# Mutating a minibinder against BolA

Target, the DNA-binding transcriptional regulator BolA: MTVEQTIESRLVEGFSPLFLQVENESHMHSVPPNSETHFKVTLVSDGFEGVRKVARHQKVYAALAAELEGPVHALALHTYTPEEWQQRQESAPDSPDCLGGSKRESQS

Starting minibinder: QNLFNMKFRKATKKELLELYEQVEPSDRPYIERAIKSTNVLMAPIPGGYAIFDAEEDESHAVRLRRQ

In silico complex, binder last:
């Protein structure tokens, strides 16, 4: 249905996550209202145990190849084992500010 | 199904600077973060690249601008 729901479905199917958050961050970019082009994904899975972080990201991008080829323009990805997730107090880092020069230019 | 191999490998500064010029201006902050790092891997994806930064424990997929 929505791009967000499609990404969620792909990742649930592929990784059986303990925790999954798919955030539409399109509003942080110079795009039309209600766009679904920029996402932040936080994915926590037992399947990442003993898997190097770069390899986890490789697997996720392979699972989302159709969305990356189609509607998604940019995607920030964070992956964790359940243990790593607890160590971070169950939060992911913020995305960088991606302003199109509209109203907030003070930061850089 | 096509076998698609998105293998990450060390990104050079030249590659990151070229990518910076090829993405939408509003997406350039993803690349700027990577240029400031010295431990960055890069992989082709459909329509663009994924950039993995071990120091930030994250990666970013970005699409190349058409035209």
């Amino acid at each position: 249905m929505t791009v967000e729901q499609t990404i969620e479905s792909r990742l649930v199917e592929g990784f059986s996550p303990l925790f999954l958050q798919v955030e539409n961050e399109s509003h942080m970019h110079s795009v039309p209202p209600n766009s679904e082009t920029h996402f932040k994904v936080t994915l926590v899975s037992d399947g990442f145990e003993g898997v190097r972080k770069v390899a986890r990201h490789q697997k996720v991008y392979a699972a989302l190849a159709a969305e990356l080829e189609g509607p998604v323009h940019a995607l920030a990805l964070h992956t964790y084992t359940p243990e790593e997730w607890q160590q971070r107090q169950e939060s992911a880092p913020d995305s960088p500010d991606c302003l199109g020069g509209s109203k907030r230019e003070s930061q850089s | 199904q096509n076998l698609f191999n998105m293998k990450f490998r060390k990104a050079t500064k030249k590659e990151l600077l070229e990518l910076y010029e090829q993405v939408e201006p509003s997406d350039r902050p993803y690349i700027e973060r990577a240029i400031k790092s010295t431990n960055v891997l890069m992989a082709p994806i459909p329509g663009g690249y994924a950039i993995f930064d071990a120091e930030e424990d994250e990666s970013h997929a970005v699409r190349l601008r058409r035209q």

None of these binders was made or assayed; all structures and binding effects were computed.

1. The first variant was M6S+E58R. In the starting binder, loop residue M6 rested against target Y61 and A62 and made a backbone hydrogen bond to Q58, while E58, in the third strand, lay against target H78. Predicted binding was reduced, so the starting design remained the baseline. R58 still reached H78, and S6 kept the backbone bond but lost the packing. That loss may explain the result, although neither mutation was tried alone.

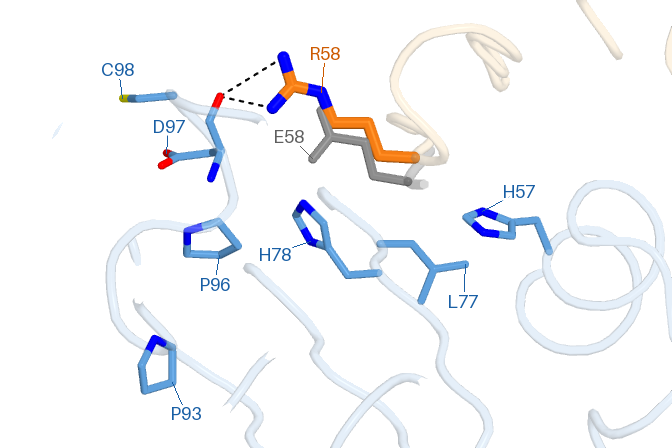
E58R near target H57, H78 and P96, with the old side chain gray, the new one orange and target residues blue. Only one of the repeated predictions is pictured each time, with dashes for its possible hydrogen bonds; the text follows the consensus of the predictions, so the two can differ.

2. D27S shortened an aspartate in the binder's second helix that hydrogen-bonded to target H38. Computed binding stayed about level, and the mutation was not kept. Serine lost the bond and only grazed target H73 and A74, while binder E24 settled against H73. The H38 bond appeared dispensable here.

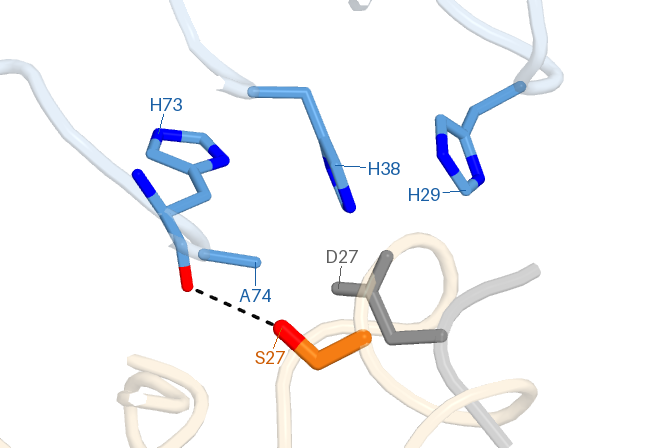
D27S with target H29, H38, H73 and A74.

3. P29Q replaced a proline in the same helix that lightly brushed target P96. Predicted affinity was essentially unchanged, and the baseline stood. Glutamine made only glancing contact with target H29, suggesting that neither side chain contributed much.

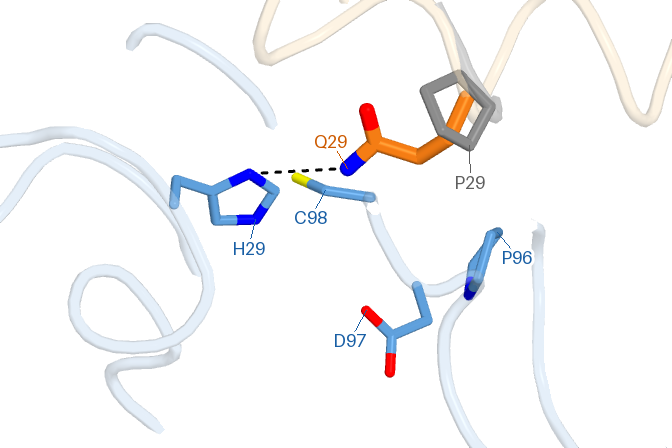
P29Q beside target H29, P96, D97 and C98.

4. H60I altered the binder's third strand, which paired with a target strand through backbone hydrogen bonds. The histidine had leaned on target A76. The modelled interface improved, and this variant became the baseline. Isoleucine covered target A74 and L75 as well as A76. Its branched, nonpolar side chain generally favors strands and probably suited this hydrophobic stretch.

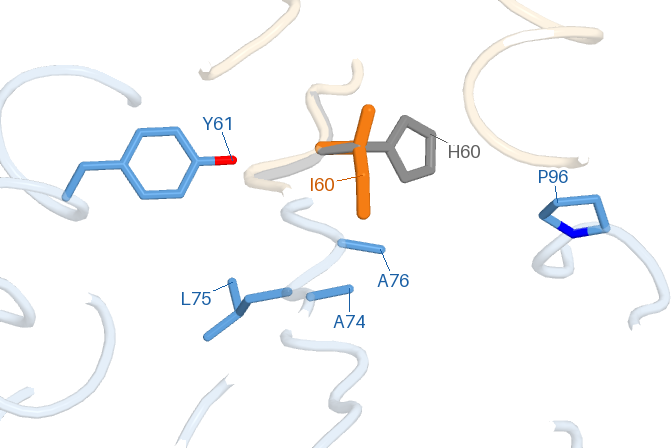
H60I with target A74, L75 and A76.

5. F52D put an acid in the second strand, where phenylalanine had lain against K53, V54 and H57 of a target helix. Computed binding hardly moved, and F52 was retained. D52 touched target H57 and hydrogen-bonded to it, while binder S59 lost its own bond to H57 and binder D57 gained a salt bridge to target R88. New polar contacts may have offset the lost aromatic packing.

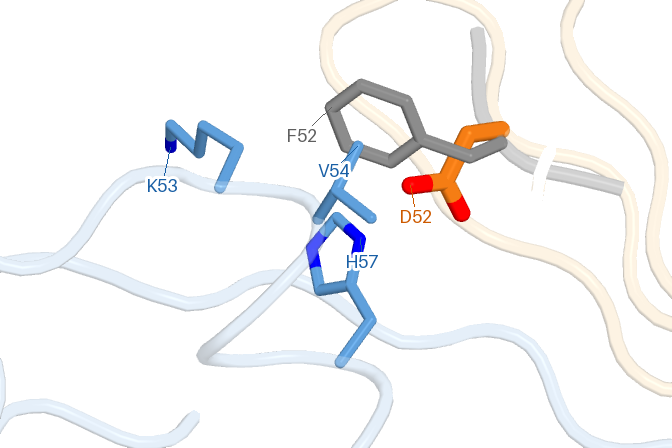
F52D facing target K53, V54 and H57.

6. F8G+L41M changed a loop phenylalanine that sat against target V54 and Q58, and a first-strand leucine that skimmed V54. The pair was computed to be unfavorable and was dropped. G8 had no lasting target contact, M41 still only skimmed V54, and binder M6 lost its hold on target Q58 and Y61. Flexible glycine plausibly loosened the loop, though its effect was not separated from that of L41M.

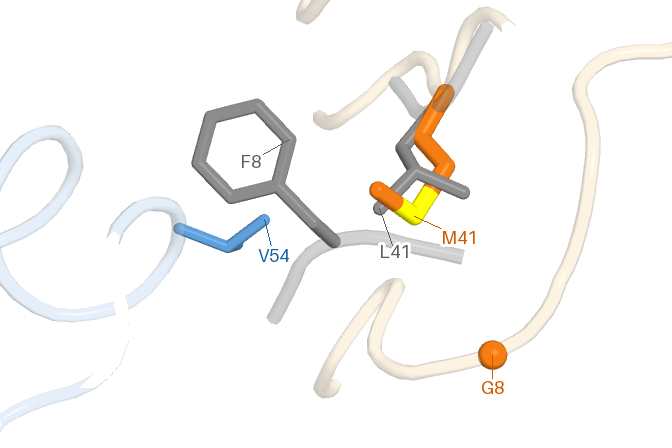
F8G+L41M near target V54, with the old binder superimposed on the new pose.

7. F52L+S59A changed neighboring binder strands. F52 had contacted target K53, V54 and H57, while S59 nestled against target H57 and Y61 and hydrogen-bonded to both. Computed binding went down sharply, leaving the baseline in place. L52 still touched V54 and H57, and A59 kept its backbone pairing with target L77, but the serine's side-chain bonds were gone. Since position 52 had tolerated aspartate, the missing hydroxyl was the likelier cause, particularly its bond to Y61, which had survived in variant 5.

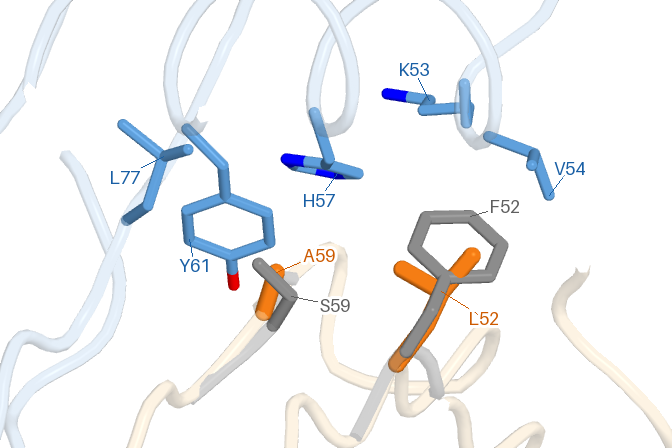
F52L+S59A with target V54, H57, Y61 and L77.

8. L3E+F52D combined the aspartate at position 52 with a change to binder L3, a loop residue resting on target A62 and A65. Predicted binding was about the same, and neither mutation was adopted. D52 again bonded to target H57, while E3 found no stable partner. Binder M6 and P46 picked up contacts with A62 and A65, respectively, perhaps compensating for the leucine.

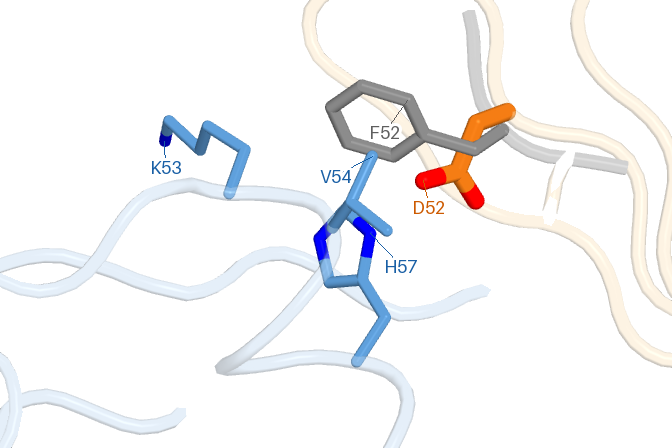
F52D alongside target K53, V54 and H57.

9. F52N+D57Q+R63L changed F52 and both ends of the third strand. Binder D57 had formed a salt bridge with target K53, and binder R63 had hydrogen-bonded to the target backbone at L68, E69, G70 and V72. The modelled interface deteriorated, and the variant was set aside. N52 bonded to target H57, Q57 touched K53 without a salt bridge, and L63 held only target H73. Leucine cannot supply arginine's side-chain hydrogen bonds, a possible cause among these simultaneous changes.

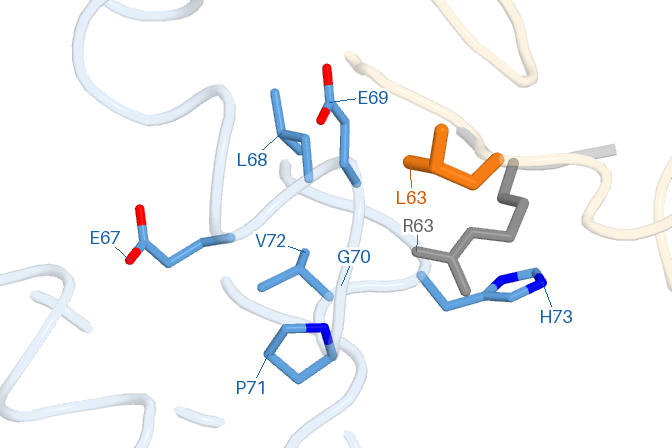
R63L with target residues E67 through H73.

10. R63G, on its own, removed the side chain that reached those backbone groups and lay against target H73. It was expected to reduce affinity, so arginine stayed. Glycine preserved only the backbone pairing with H73, and a new bond from binder R66 to target G70 apparently did not compensate. Together with variant 9, this suggested that arginine mattered as a hydrogen-bond donor to the carbonyls around the end of the target helix.

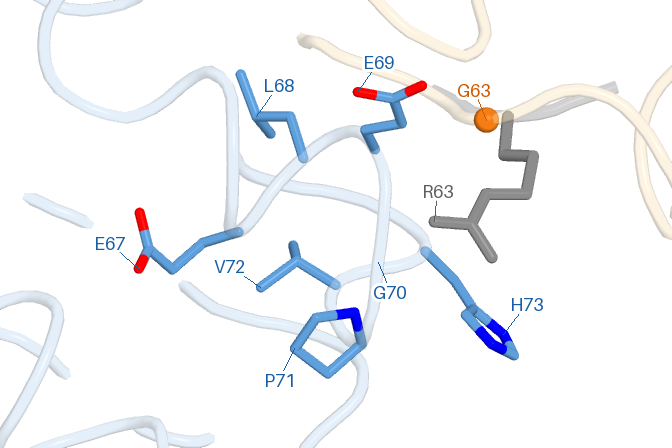
R63G near target L68, E69, G70, V72 and H73.

11. S26A+D27N returned to the second helix, where S26 made a backbone hydrogen bond to target H29, and D27 in this baseline bonded to target H29 and H38. Predicted affinity showed little change, and the pair was not carried forward. A26 kept the backbone bond, which needed no hydroxyl. N27 bonded to H38 and the backbone of target H73, so a negative charge seemed unnecessary.

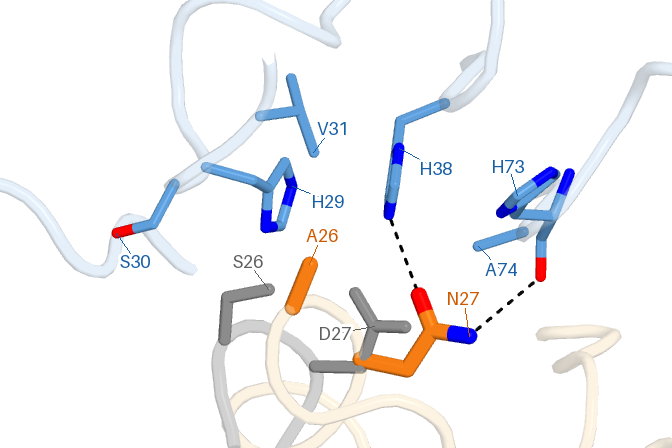
S26A+D27N with target H29, H38 and H73.

12. M6L+E21D altered binder M6, which contacted target Q58 and Y61, and E21, a first-helix residue with no persistent target contact. Computed binding was much as before, and the baseline held. L6 reproduced methionine's backbone bond and packing, while D21 stayed out of the interface. Leucine seemed an adequate nonpolar substitute beside Y61.

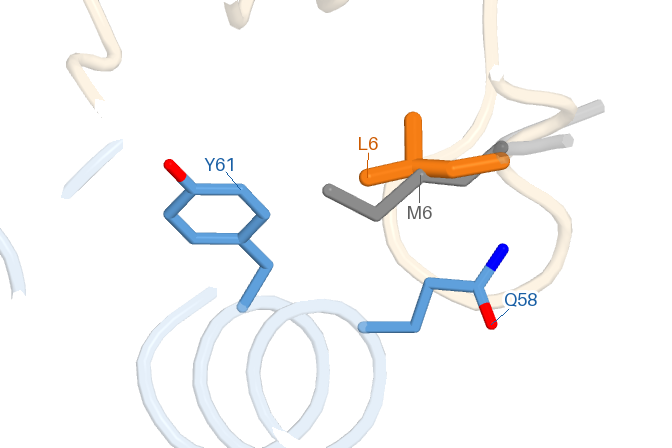
M6L beside target Q58 and Y61.

13. L3W+A50V enlarged two binder residues: L3, on target A62 and A65, and second-strand A50, on target Y61. Predicted binding was improved, and both mutations joined H60I in the baseline. W3 spread across target Y61, A62, A65, L68 and E69 and hydrogen-bonded to E69, while V50 stayed on Y61. Tryptophan's broad ring and NH group offered a likely explanation, but valine's preference for strands may also have helped.

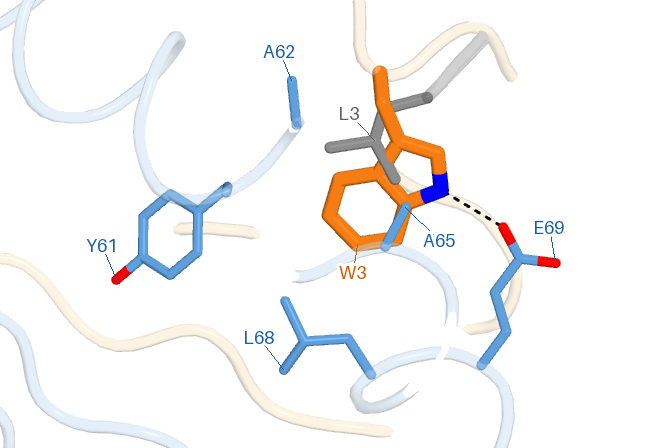
L3W with target Y61, A62, A65, L68 and E69.

14. D27L placed a nonpolar side chain where aspartate had bonded to target H29 and H38. Computed binding went down, and the mutation was discarded. Leucine met target A74 but formed neither bond, and binder Y30 lost its packing and hydrogen bond with H29. Because serine had been tolerated without the H38 bond, leucine's greater bulk and the disturbance of Y30 may have mattered more than the missing aspartate bonds.

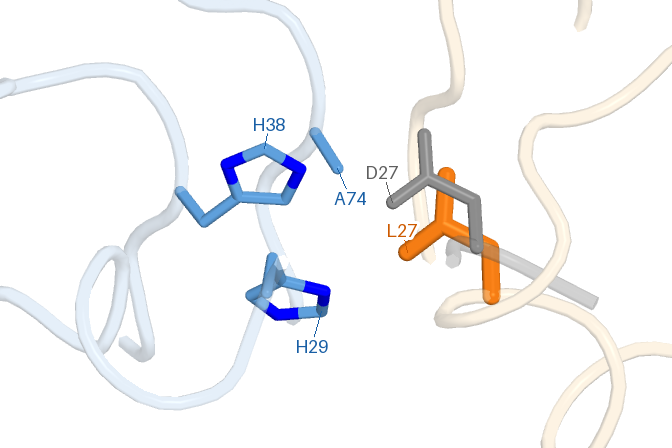
D27L near target H29, H38 and A74.

15. D27H exchanged the same aspartate, the partner of target H29 and H38, for a polar ring. The modelled interface deteriorated markedly, so D27 remained. H27 touched target A74 and bonded to the backbone of H73, but binder Y30 again lost target H29. This fit the idea that larger residues upset the site, although the contacts did not explain why the penalty was so large.

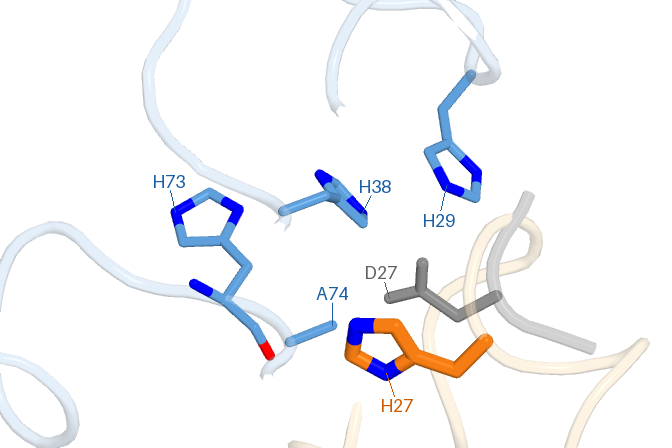
D27H among target H29, H38, H73 and A74.

16. F4S+E56K+D57G changed two loops and the start of the third strand. Binder F4 had touched target A62 and made a backbone bond to Q58, binder E56 had grazed target P93, and binder D57 had formed the salt bridge with target K53. The combination was expected to enhance affinity and became the baseline. S4 and K56 had no sustained target contacts, and G57 only brushed target K53 and H57. The contacts did not account for the gain, and no single mutation could be credited.

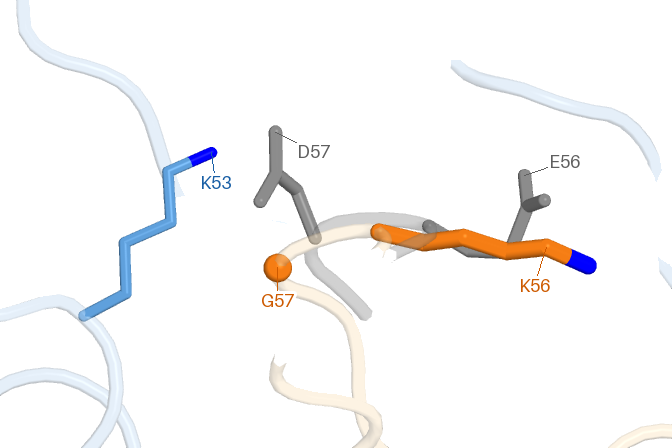
E56K+D57G near target K53.

The best design overall was variant 16, which carried L3W+F4S+A50V+E56K+D57G+H60I relative to the start and had greatly improved predicted binding.

Its sequence: QNWSNMKFRKATKKELLELYEQVEPSDRPYIERAIKSTNVLMAPIPGGYVIFDAEKGESIAVRLRRQ

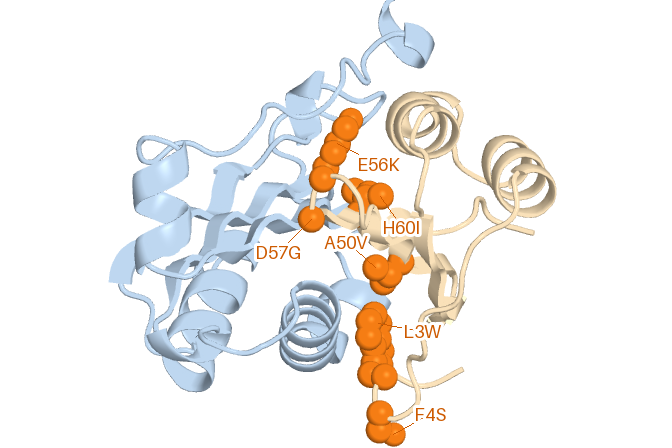
The final complex, with the target pale blue, the binder pale orange and side chains that differ from the start as orange spheres.

Against BolA, the predictions favored a binder strand whose positions 59, 61 and 63 paired with the backbone of target L77, L75 and H73. Along that strand they favored serine at 59 to bond with target Y61, a branched hydrophobic residue at 60 over target L75 and A76, and arginine at 63 to reach the target backbone at L68, G70 and V72.

The target helix from K53 to E69 was covered mainly by nonpolar binder side chains: tryptophan at 3, introduced together with valine at 50, methionine or leucine at 6, and phenylalanine at 8. Position 52 accepted either phenylalanine or aspartate, and the salt bridge from position 57 was not required. Near target H29 and H38, the models preferred a small polar residue at binder position 27, whether aspartate, asparagine or serine, with binder Y30 seated against H29.

The predictions argued against leucine or histidine at 27 and against removing the arginine at 63. Less certainly, because the evidence came from combined mutations, they also disfavored losing the hydroxyl at 59 or stripping the nonpolar side chains from 6 and 8.